# Fitting a minibinder to a highly charged helical surface

This site on a DUF222 domain-containing protein from Microbacteriaceae poses a problem of charge. Acidic and basic side chains crowd its helices, so a binder residue reaching for an opposite charge can easily meet a like one. The binder is an 81-residue miniprotein.

Target sequence: MESAIEWGTVPPTLLAALTTLAKKAKKDAEHLSRIRWPKGPADVQDELRAAISDAHKISKAGTELRAVLSAYAHRVHEPRPVISDLARAQDTGSQGFIRRYSDATLAAVQQLMSDSPDIETVRAGIPSLSLYDLRDLGGPVGDAAQRRIAADEGARGDL

Starting binder: SIMAFLRYLIRKLESGEMSAEEVAKALYDYLKENPEEVAAVPNDAADNLIAIKVRIRRILNGEADEDENFDDIIDDVKDLL

Predicted complex (target, then binder):
Amino acid sequence: MESAIEWGTVPPTLLAALTTLAKKAKKDAEHLSRIRWPKGPADVQDELRAAISDAHKISKAGTELRAVLSAYAHRVHEPRPVISDLARAQDTGSQGFIRRYSDATLAAVQQLMSDSPDIETVRAGIPSLSLYDLRDLGGPVGDAAQRRIAADEGARGDL
Amino acid sequence: SIMAFLRYLIRKLESGEMSAEEVAKALYDYLKENPEEVAAVPNDAADNLIAIKVRIRRILNGEADEDENFDDIIDDVKDLL
């Protein structure tokens, strides 16, 4: 729909990070949708732990997606969206909406758009993004992630 | 440690020294031989490692679906790092 309001651009790195989180949750849901529950005694506990782990990761990714989108919409995007509309999308009031993200998540969102990102800040605010996920985003974030991967290899010595 | 081993495996994969299949098999053998190391990590990491072990077993036993292949295992390992 062509809008009477001119909406600004959304940073490509943020869109890529959101897409990555969504794809990870989709993969976990697909694993659960295709699981064959054990019919015999072997490894029932391991199968249940794996399934519960997948369900937990879906829930975590959903919470992180909501937090990233909320922080971005509330504090970063220009022009600023109407906060009461965003709150209603989550069945909450404006005060509840502000509580859907932490300062750590906001800082991570800001770092995703930085020319000199602090990779540790990104990881603290969006913990489901691995170093390899961040490397794959490319740009300054990708370069920072690659430096951290290299540092981890060097600090421990090679096996 | 298990995390150092995971980094090692990914490095070997990315250098071309090991294939995704070789990485998955090495990881599977390591997890089977060192259950105490899996038990010693924080619970969420332990659960993820068990999930990886289960998925590798399914692939090796011919029980895997189309989307459960050794490249999928590599993605799972990277998600821990």

Every structure here is predicted, and every binding outcome is inferred from those predictions, never measured. Each round mutates the reference, meaning the best design so far, and is compared with it.

## Helix 4 and its surroundings

Problem 1. Binder Arg11, in helix 1, touches target Glu153 and pairs with Asp158. Ile50, in helix 4, rests against target Asp46 and Arg49, while loop residue Glu68 has no steady partner. Which direction does predicted affinity move with Arg11Glu, Ile50Ala and Glu68Asp?

Solution. Downward. Glu11 pairs with target Arg156 but sits beside Glu153, Ala50 keeps only target Arg49, and Asp68 grazes target His31. Repulsion and lost packing may both contribute.

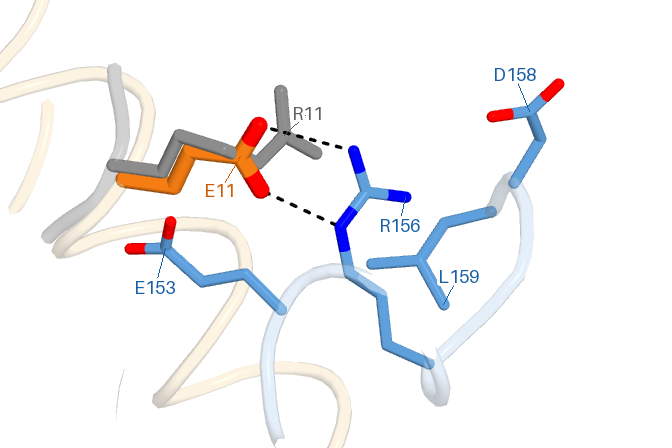
Arg11Glu near target Glu153, Arg156, Asp158 and Leu159, with the old side chain gray, the new one orange and target residues blue. These views use one predicted model apiece and draw its polar contacts as dashes; the text counts only contacts that most of the models share.

Problem 2. Binder Asp47 forms a salt bridge with target Arg49, binder Arg57 with target Asp43 and Glu47, and binder Asp79 with target Lys24. What happens to binding in the Asp47Gly, Arg57Lys, Asp79Pro variant?

Solution. It is predicted to fall sharply. Of those bridges, only the one to target Asp43 survives. Glycine and proline may also destabilize helices 4 and 5.

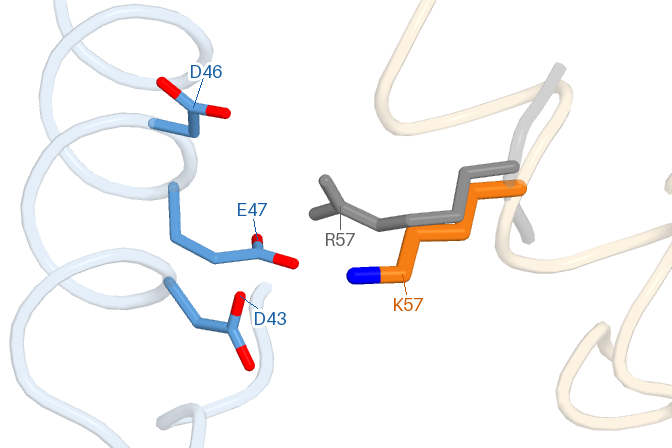
Arg57Lys with target Asp43, Asp46 and Glu47.

Problem 3. In helix 4, Asp44 has no steady partner and Asn48 hydrogen-bonds to target Ser53. Would Asp44Glu with Asn48Ala be a gain or a loss for binding?

Solution. A predicted gain, and this becomes the reference. Ala48 only brushes target Ser53, but Glu44 lies against target His56 and pairs with Lys60. Its extra methylene probably supplies the reach.

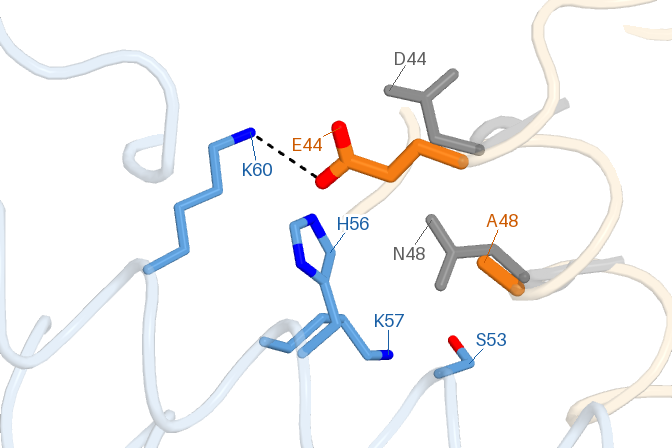
Asp44Glu and Asn48Ala with target Ser53, His56, Lys57 and Lys60.

Problem 4. Binder Glu44 engages target His56 and Lys60, Ile50 covers target Asp46 and Arg49, and Glu68 now pairs with target Arg34. Gain, loss or no change from Glu44Asp, Ile50Ala and Glu68Asp?

Solution. Loss, in the model. Both aspartates miss their salt bridges, and Ala50 leaves target Asp46. The shorter side chains seem unable to span the gap.

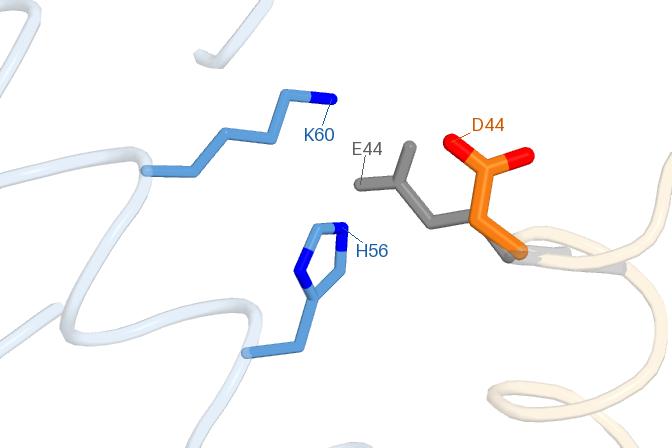
Glu44Asp with target His56 and Lys60.

Problem 5. Binder Ala51 sits against target Ala50, while Glu44 and Ile50 keep the partners just described. True or false: relative to the reference, Glu44Asp, Ile50Ala and Ala51Ser would favor binding.

Solution. False; they are predicted to disfavor it. Ser51 preserves its contact, but Asp44 only skims target Lys60 and Ala50 again loses target Asp46, making those truncations the likelier causes.

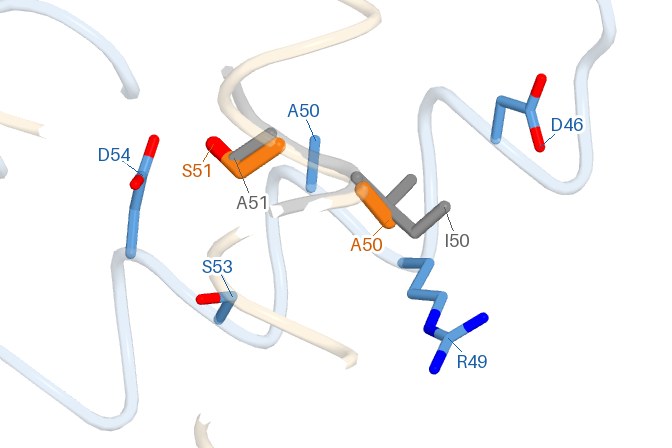
Ile50Ala and Ala51Ser with target Asp46, Arg49, Ala50, Ser53 and Asp54.

Problem 6. Binder Phe5 touches target Leu159, and Ile50 touches target Asp46 and Arg49. Binder Arg58 pairs with target Glu47 but lies near Arg36. Which way does computed affinity move with Phe5Tyr, Ile50His and Arg58Asn?

Solution. Upward, giving a new reference. His50 keeps isoleucine's contacts, reaches target Ala50 and hydrogen-bonds to the backbone of target Asp46. Neutral Asn58 hydrogen-bonds to target Glu47, plausibly sparing the repulsion from Arg36. Tyr5 has no steady partner.

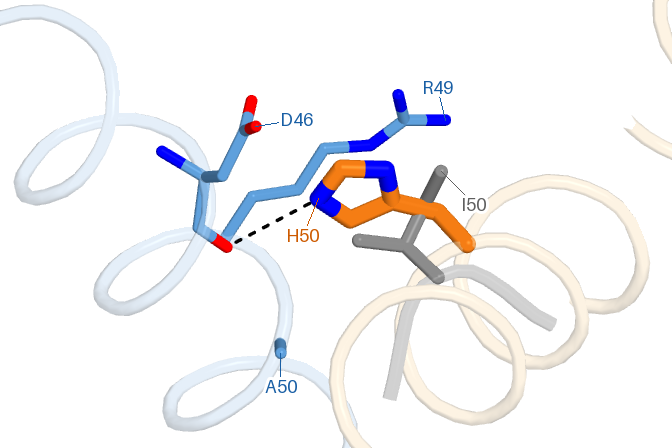
Ile50His with target Asp46, Arg49 and Ala50.

## The loop and its flanking helices

Problem 7. Binder Glu44 holds target His56 and Lys60, and loop residue Glu63 grazes target Arg36. Terminal Leu81 touches target Tyr132 and makes a backbone hydrogen bond with Arg123. What happens to binding with Glu44Ser, Glu63Asp and Leu81Val?

Solution. It likely goes down. Asp63 and Val81 behave much like their predecessors, so suspicion falls on Ser44, which is short, uncharged and without a steady partner.

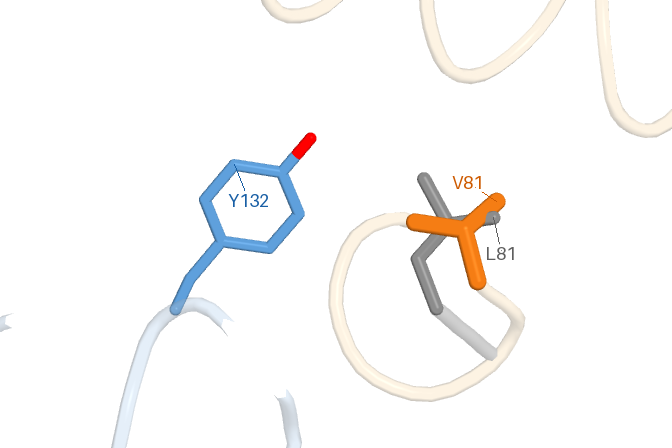
Leu81Val with target Tyr132.

Problem 8. Binder Ala48 brushes target Ser53, His50 both fits against and hydrogen-bonds to the target helix, and Asp67 touches target Arg34. Would Ala48Ser, His50Leu and Asp67Leu be a gain or a loss?

Solution. A predicted loss. Ser48 gains a hydrogen bond to target Lys57, and Leu67 stays against Arg34. Leu50, however, loses target Ala50 and the backbone bond, suggesting that hydrophobic bulk cannot replace histidine.

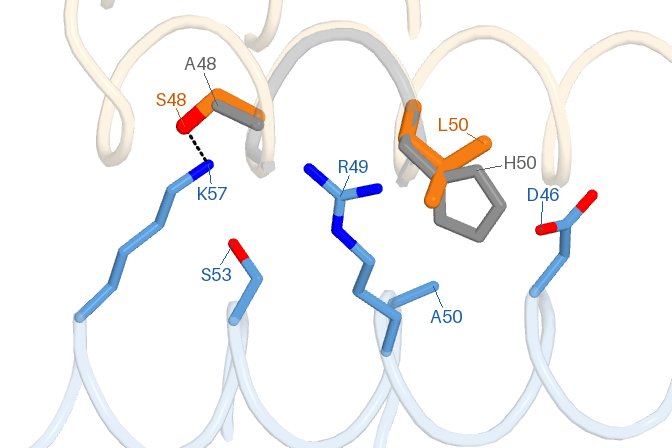
His50Leu and Ala48Ser with target Asp46, Arg49, Ala50, Ser53 and Lys57.

Problem 9. Binder Glu14 pairs with target Arg135, and Asp72 with target Lys27, while loop residue Gly62 has no steady partner. Gain, loss or no change from Glu14Gln, Gly62Val and Asp72Glu?

Solution. A large computed loss. Neutral Gln14 forfeits its bridge, and Glu72 switches to target Arg34, which binder Asp65 and Asp67 stop touching. Val62 finds no partner and may distort the loop.

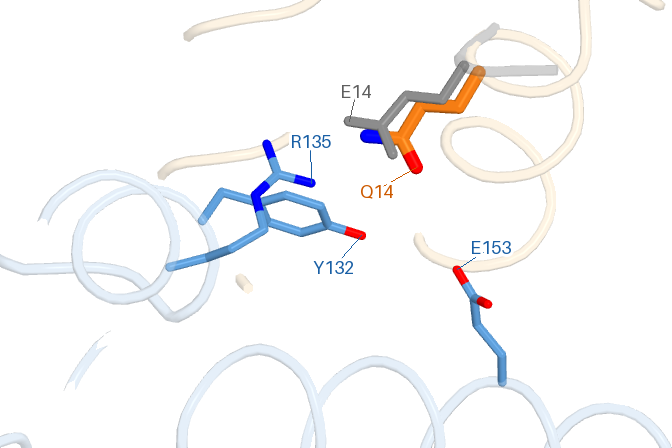
Glu14Gln with target Tyr132, Arg135 and Glu153.

Problem 10. Binder Arg11 touches target Glu153, His50 nestles against target Asp46, Arg49 and Ala50, and Glu68 bonds to target His31 and Arg34. True or false: Arg11Glu, His50Gly and Glu68Asp would favor binding.

Solution. False; modelled binding weakens. Gly50 loses every steady contact, probably a major cost. Asp68 keeps only target Arg34, and Glu11 again meets both target Arg156 and the like-charged Glu153.

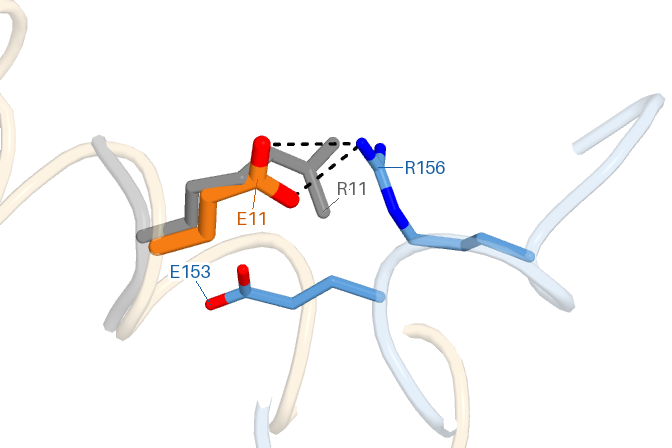
Arg11Glu with target Glu153 and Arg156.

Problem 11. Binder Glu44 engages target His56 and Lys60, Asp65 touches target Arg34, and Asp71 skims target Lys27. In which direction does predicted affinity move with Glu44Lys, Asp65Asn and Asp71Glu?

Solution. Steeply downward. Asn65 adds a hydrogen bond to the backbone of target Arg34, but Lys44 and Glu71 have no steady partners. Target Lys60 presumably repels the reversed charge at binder position 44.

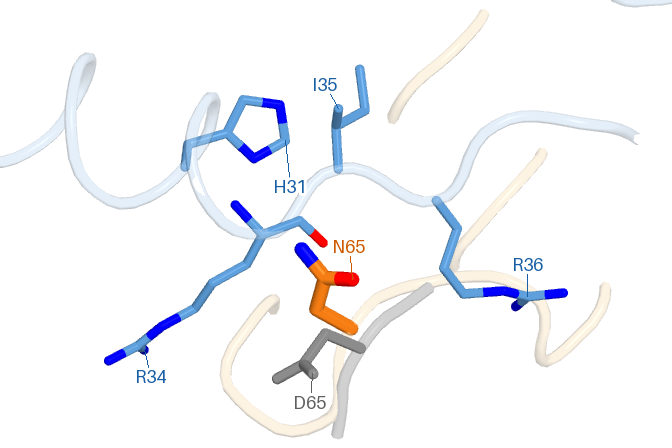
Asp65Asn with target His31, Arg34, Ile35 and Arg36.

Problem 12. Along helix 4, Glu44 holds target His56 and Lys60, Ala48 grazes target Ser53, and Ala51 meets target Ala50. What happens to binding in the Glu44Asp, Ala48Arg, Ala51Asp variant?

Solution. It likely drops a long way. Asp44 and Arg48 find no steady partners, and Asp51 pairs with target Lys57 but approaches Asp54. Binder His50 and Val54 both lose target Ala50, suggesting that the added charge and bulk unseat the helix.

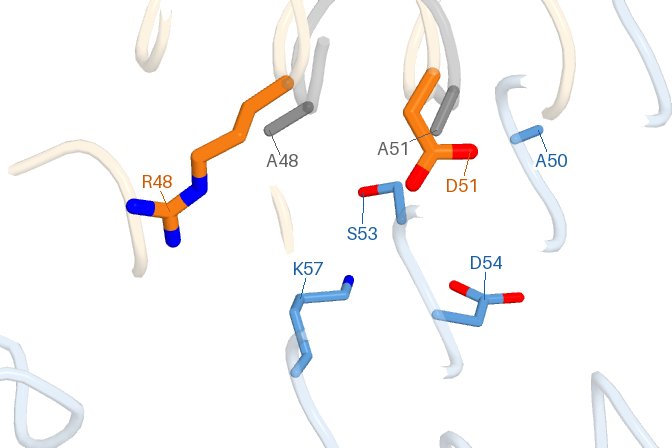
Ala51Asp and Ala48Arg with target Ala50, Ser53, Asp54 and Lys57.

## Helix 1 and the central contacts

Problem 13. Binder Ile10 lies against target Tyr132, Arg11 against target Glu153, and Ala48 lightly against target Ser53. Would Ile10Val, Arg11Ala and Ala48Gln be a gain or a loss?

Solution. A predicted gain, and the reference moves here. Val10 retains target Tyr132, Ala11 only brushes target Glu153 and Arg156, and Gln48 reaches target Lys57. That added contact may help, as may removing a charge from a mixed patch, but neither is isolated.

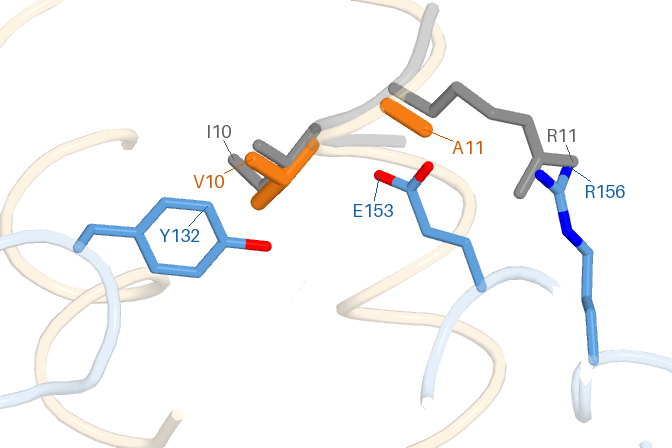
Arg11Ala and Ile10Val with target Tyr132, Glu153 and Arg156.

Problem 14. Binder Glu44 grips target His56 and Lys60, Gln48 leans on target Lys57, and Asn58 hydrogen-bonds to target Glu47. Gain, loss or no change from Glu44Asp, Gln48Asn and Asn58Arg?

Solution. A large loss in the prediction. Asn48 hydrogen-bonds to target Ser53 and Arg58 pairs with target Glu47, but these apparently cannot offset the contacts that binder positions 44 and 48 give up.

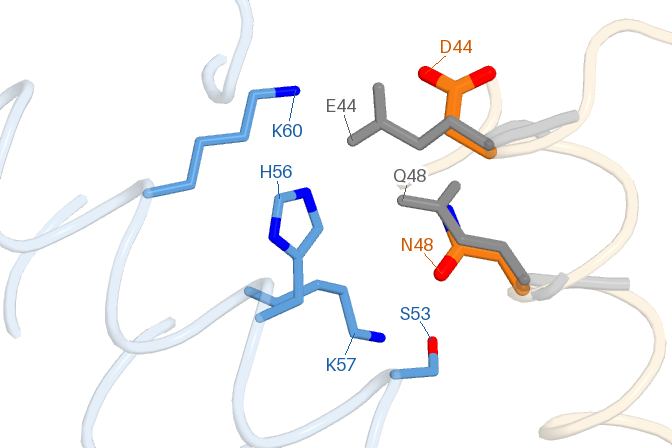
Glu44Asp and Gln48Asn with target Ser53, His56, Lys57 and Lys60.

Problem 15. Binder Arg7 pairs with target Asp152, Tyr8 touches target Arg156, and Asp67 touches target Arg34. True or false: Arg7Lys, Tyr8Leu and Asp67Tyr would favor binding.

Solution. False; they are expected to disfavor it. Each replacement keeps its partner, so the direct contacts do not explain this. Elsewhere, binder Gly62 and Ala64 lose their backbone hydrogen bonds with target Arg36.

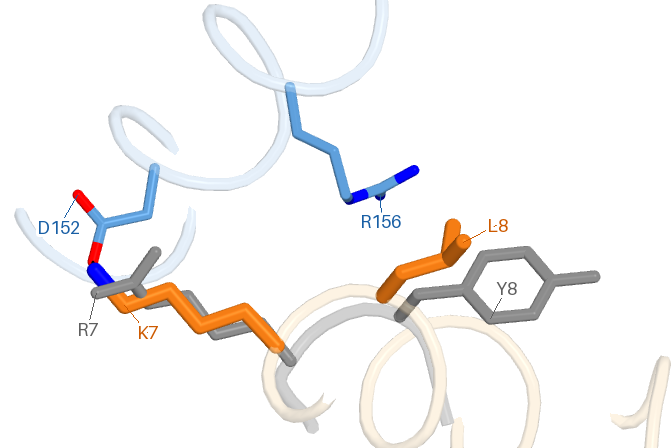
Arg7Lys and Tyr8Leu with target Asp152 and Arg156.

Problem 16. Binder Glu44 engages target His56 and Lys60, Arg57 pairs with target Asp46, and Gly62 makes a backbone hydrogen bond with target Arg36. Which way does computed affinity move with Glu44Asp, Arg57Tyr and Gly62Glu?

Solution. Far downward. Asp44 keeps only a hydrogen bond to target His56, Tyr57 trades its bridge for contact with target Pro41, and Glu62 has no steady partner. Binder His50 also loses its backbone bond, so the damage probably spreads along helix 4.

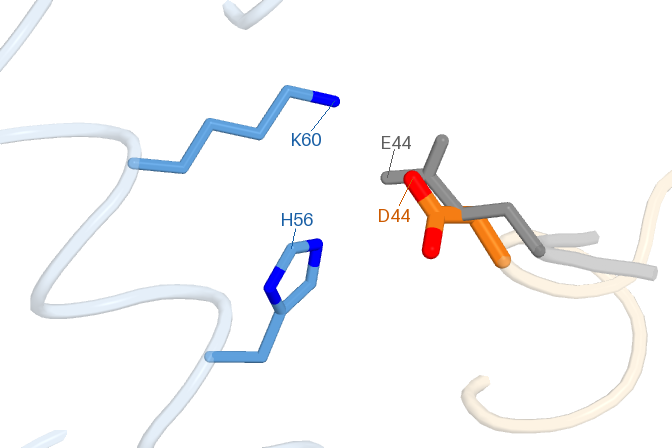
Glu44Asp with target His56 and Lys60.

Problem 17. Binder Val10 touches target Tyr132, Ala11 grazes target Glu153 and Arg156, and Glu63 lies near the like-charged target Asp43. What happens to binding with Val10Ala, Ala11Glu and Glu63Asp?

Solution. It likely goes down. Ala10 still touches target Tyr132, and Asp63 skims target Arg36. Glu11 once more bridges to target Arg156 while crowding Glu153, a trade that seems not to pay.

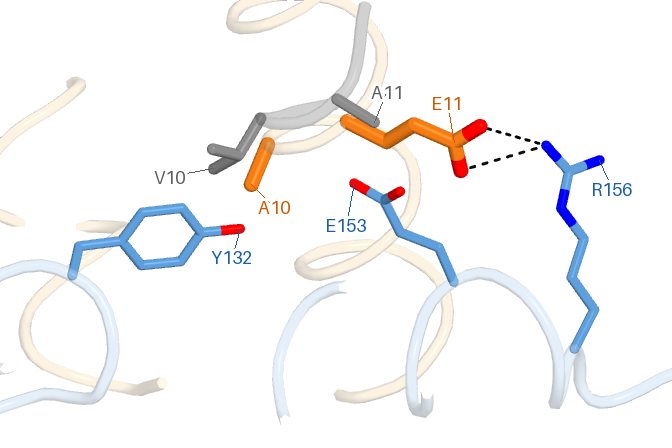
Ala11Glu and Val10Ala with target Tyr132, Glu153 and Arg156.

Problem 18. Binder Ala4 brushes target Leu159, Glu14 pairs with target Arg135, and His50 sits against target Asp46, Arg49 and Ala50. Would Ala4Ile, Glu14Tyr and His50Trp be a gain or a loss?

Solution. A large predicted loss. Ile4 has no steady partner. Tyr14 touches target Tyr132 and hydrogen-bonds to Arg135 but forfeits the salt bridge. Trp50 loses the backbone bond and target Ala50, perhaps because its ring is too large.

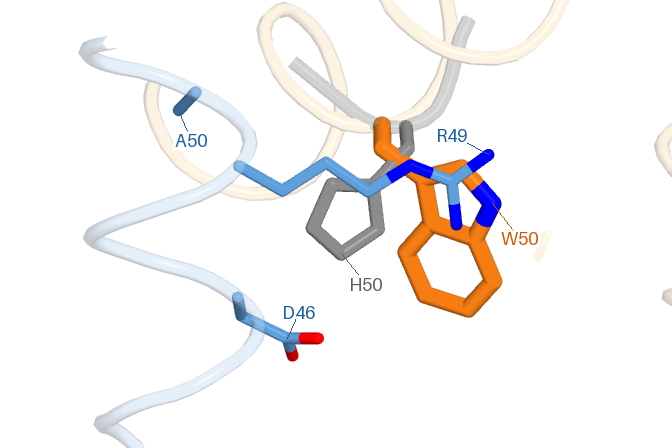
His50Trp with target Asp46, Arg49 and Ala50.

## The whole interface

The best design comes from round 13 and carries Phe5Tyr, Ile10Val, Arg11Ala, Asp44Glu, Asn48Gln, Ile50His and Arg58Asn. It is predicted to bind far better than the start, with a confidently modelled interface.

Final binder: SIMAYLRYLVAKLESGEMSAEEVAKALYDYLKENPEEVAAVPNEAADQLHAIKVRIRNILNGEADEDENFDDIIDDVKDLL

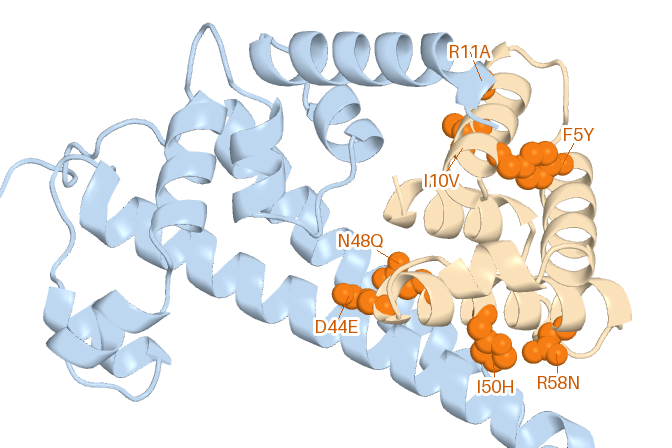
The final complex, with the target pale blue, the binder pale orange and side chains that differ from the start as orange spheres.

Because mutations always came in groups, these preferences are inferences. The predictions favor a binder anchored by helix 4, with Glu44 long and acidic enough to reach target His56 and Lys60, and His50 combining a close fit with a hydrogen bond to the target Asp46 backbone. They also favor small Ala51 against target Ala50, neutral Gln48 and Asn58 beside target Lys57 and Glu47, and salt bridges from binder Asp47 and Arg57 to target Arg49 and Asp46.

At the edges, the favored design keeps Glu14 for target Arg135, nonpolar residues at binder positions 10 and 81 for target Tyr132, and Gly62 in the loop beside target Arg36. Binder Glu68 meets target His31 and Arg34, while helix 5 aspartates face target lysines.

The predictions argue against shortening or reversing the acid at binder position 44, replacing His50 with a tiny, aliphatic or oversized residue, and putting glycine or proline in the contact helices. They also discourage acids at binder positions 11 and 51, where a new salt bridge brings a like charge close as well.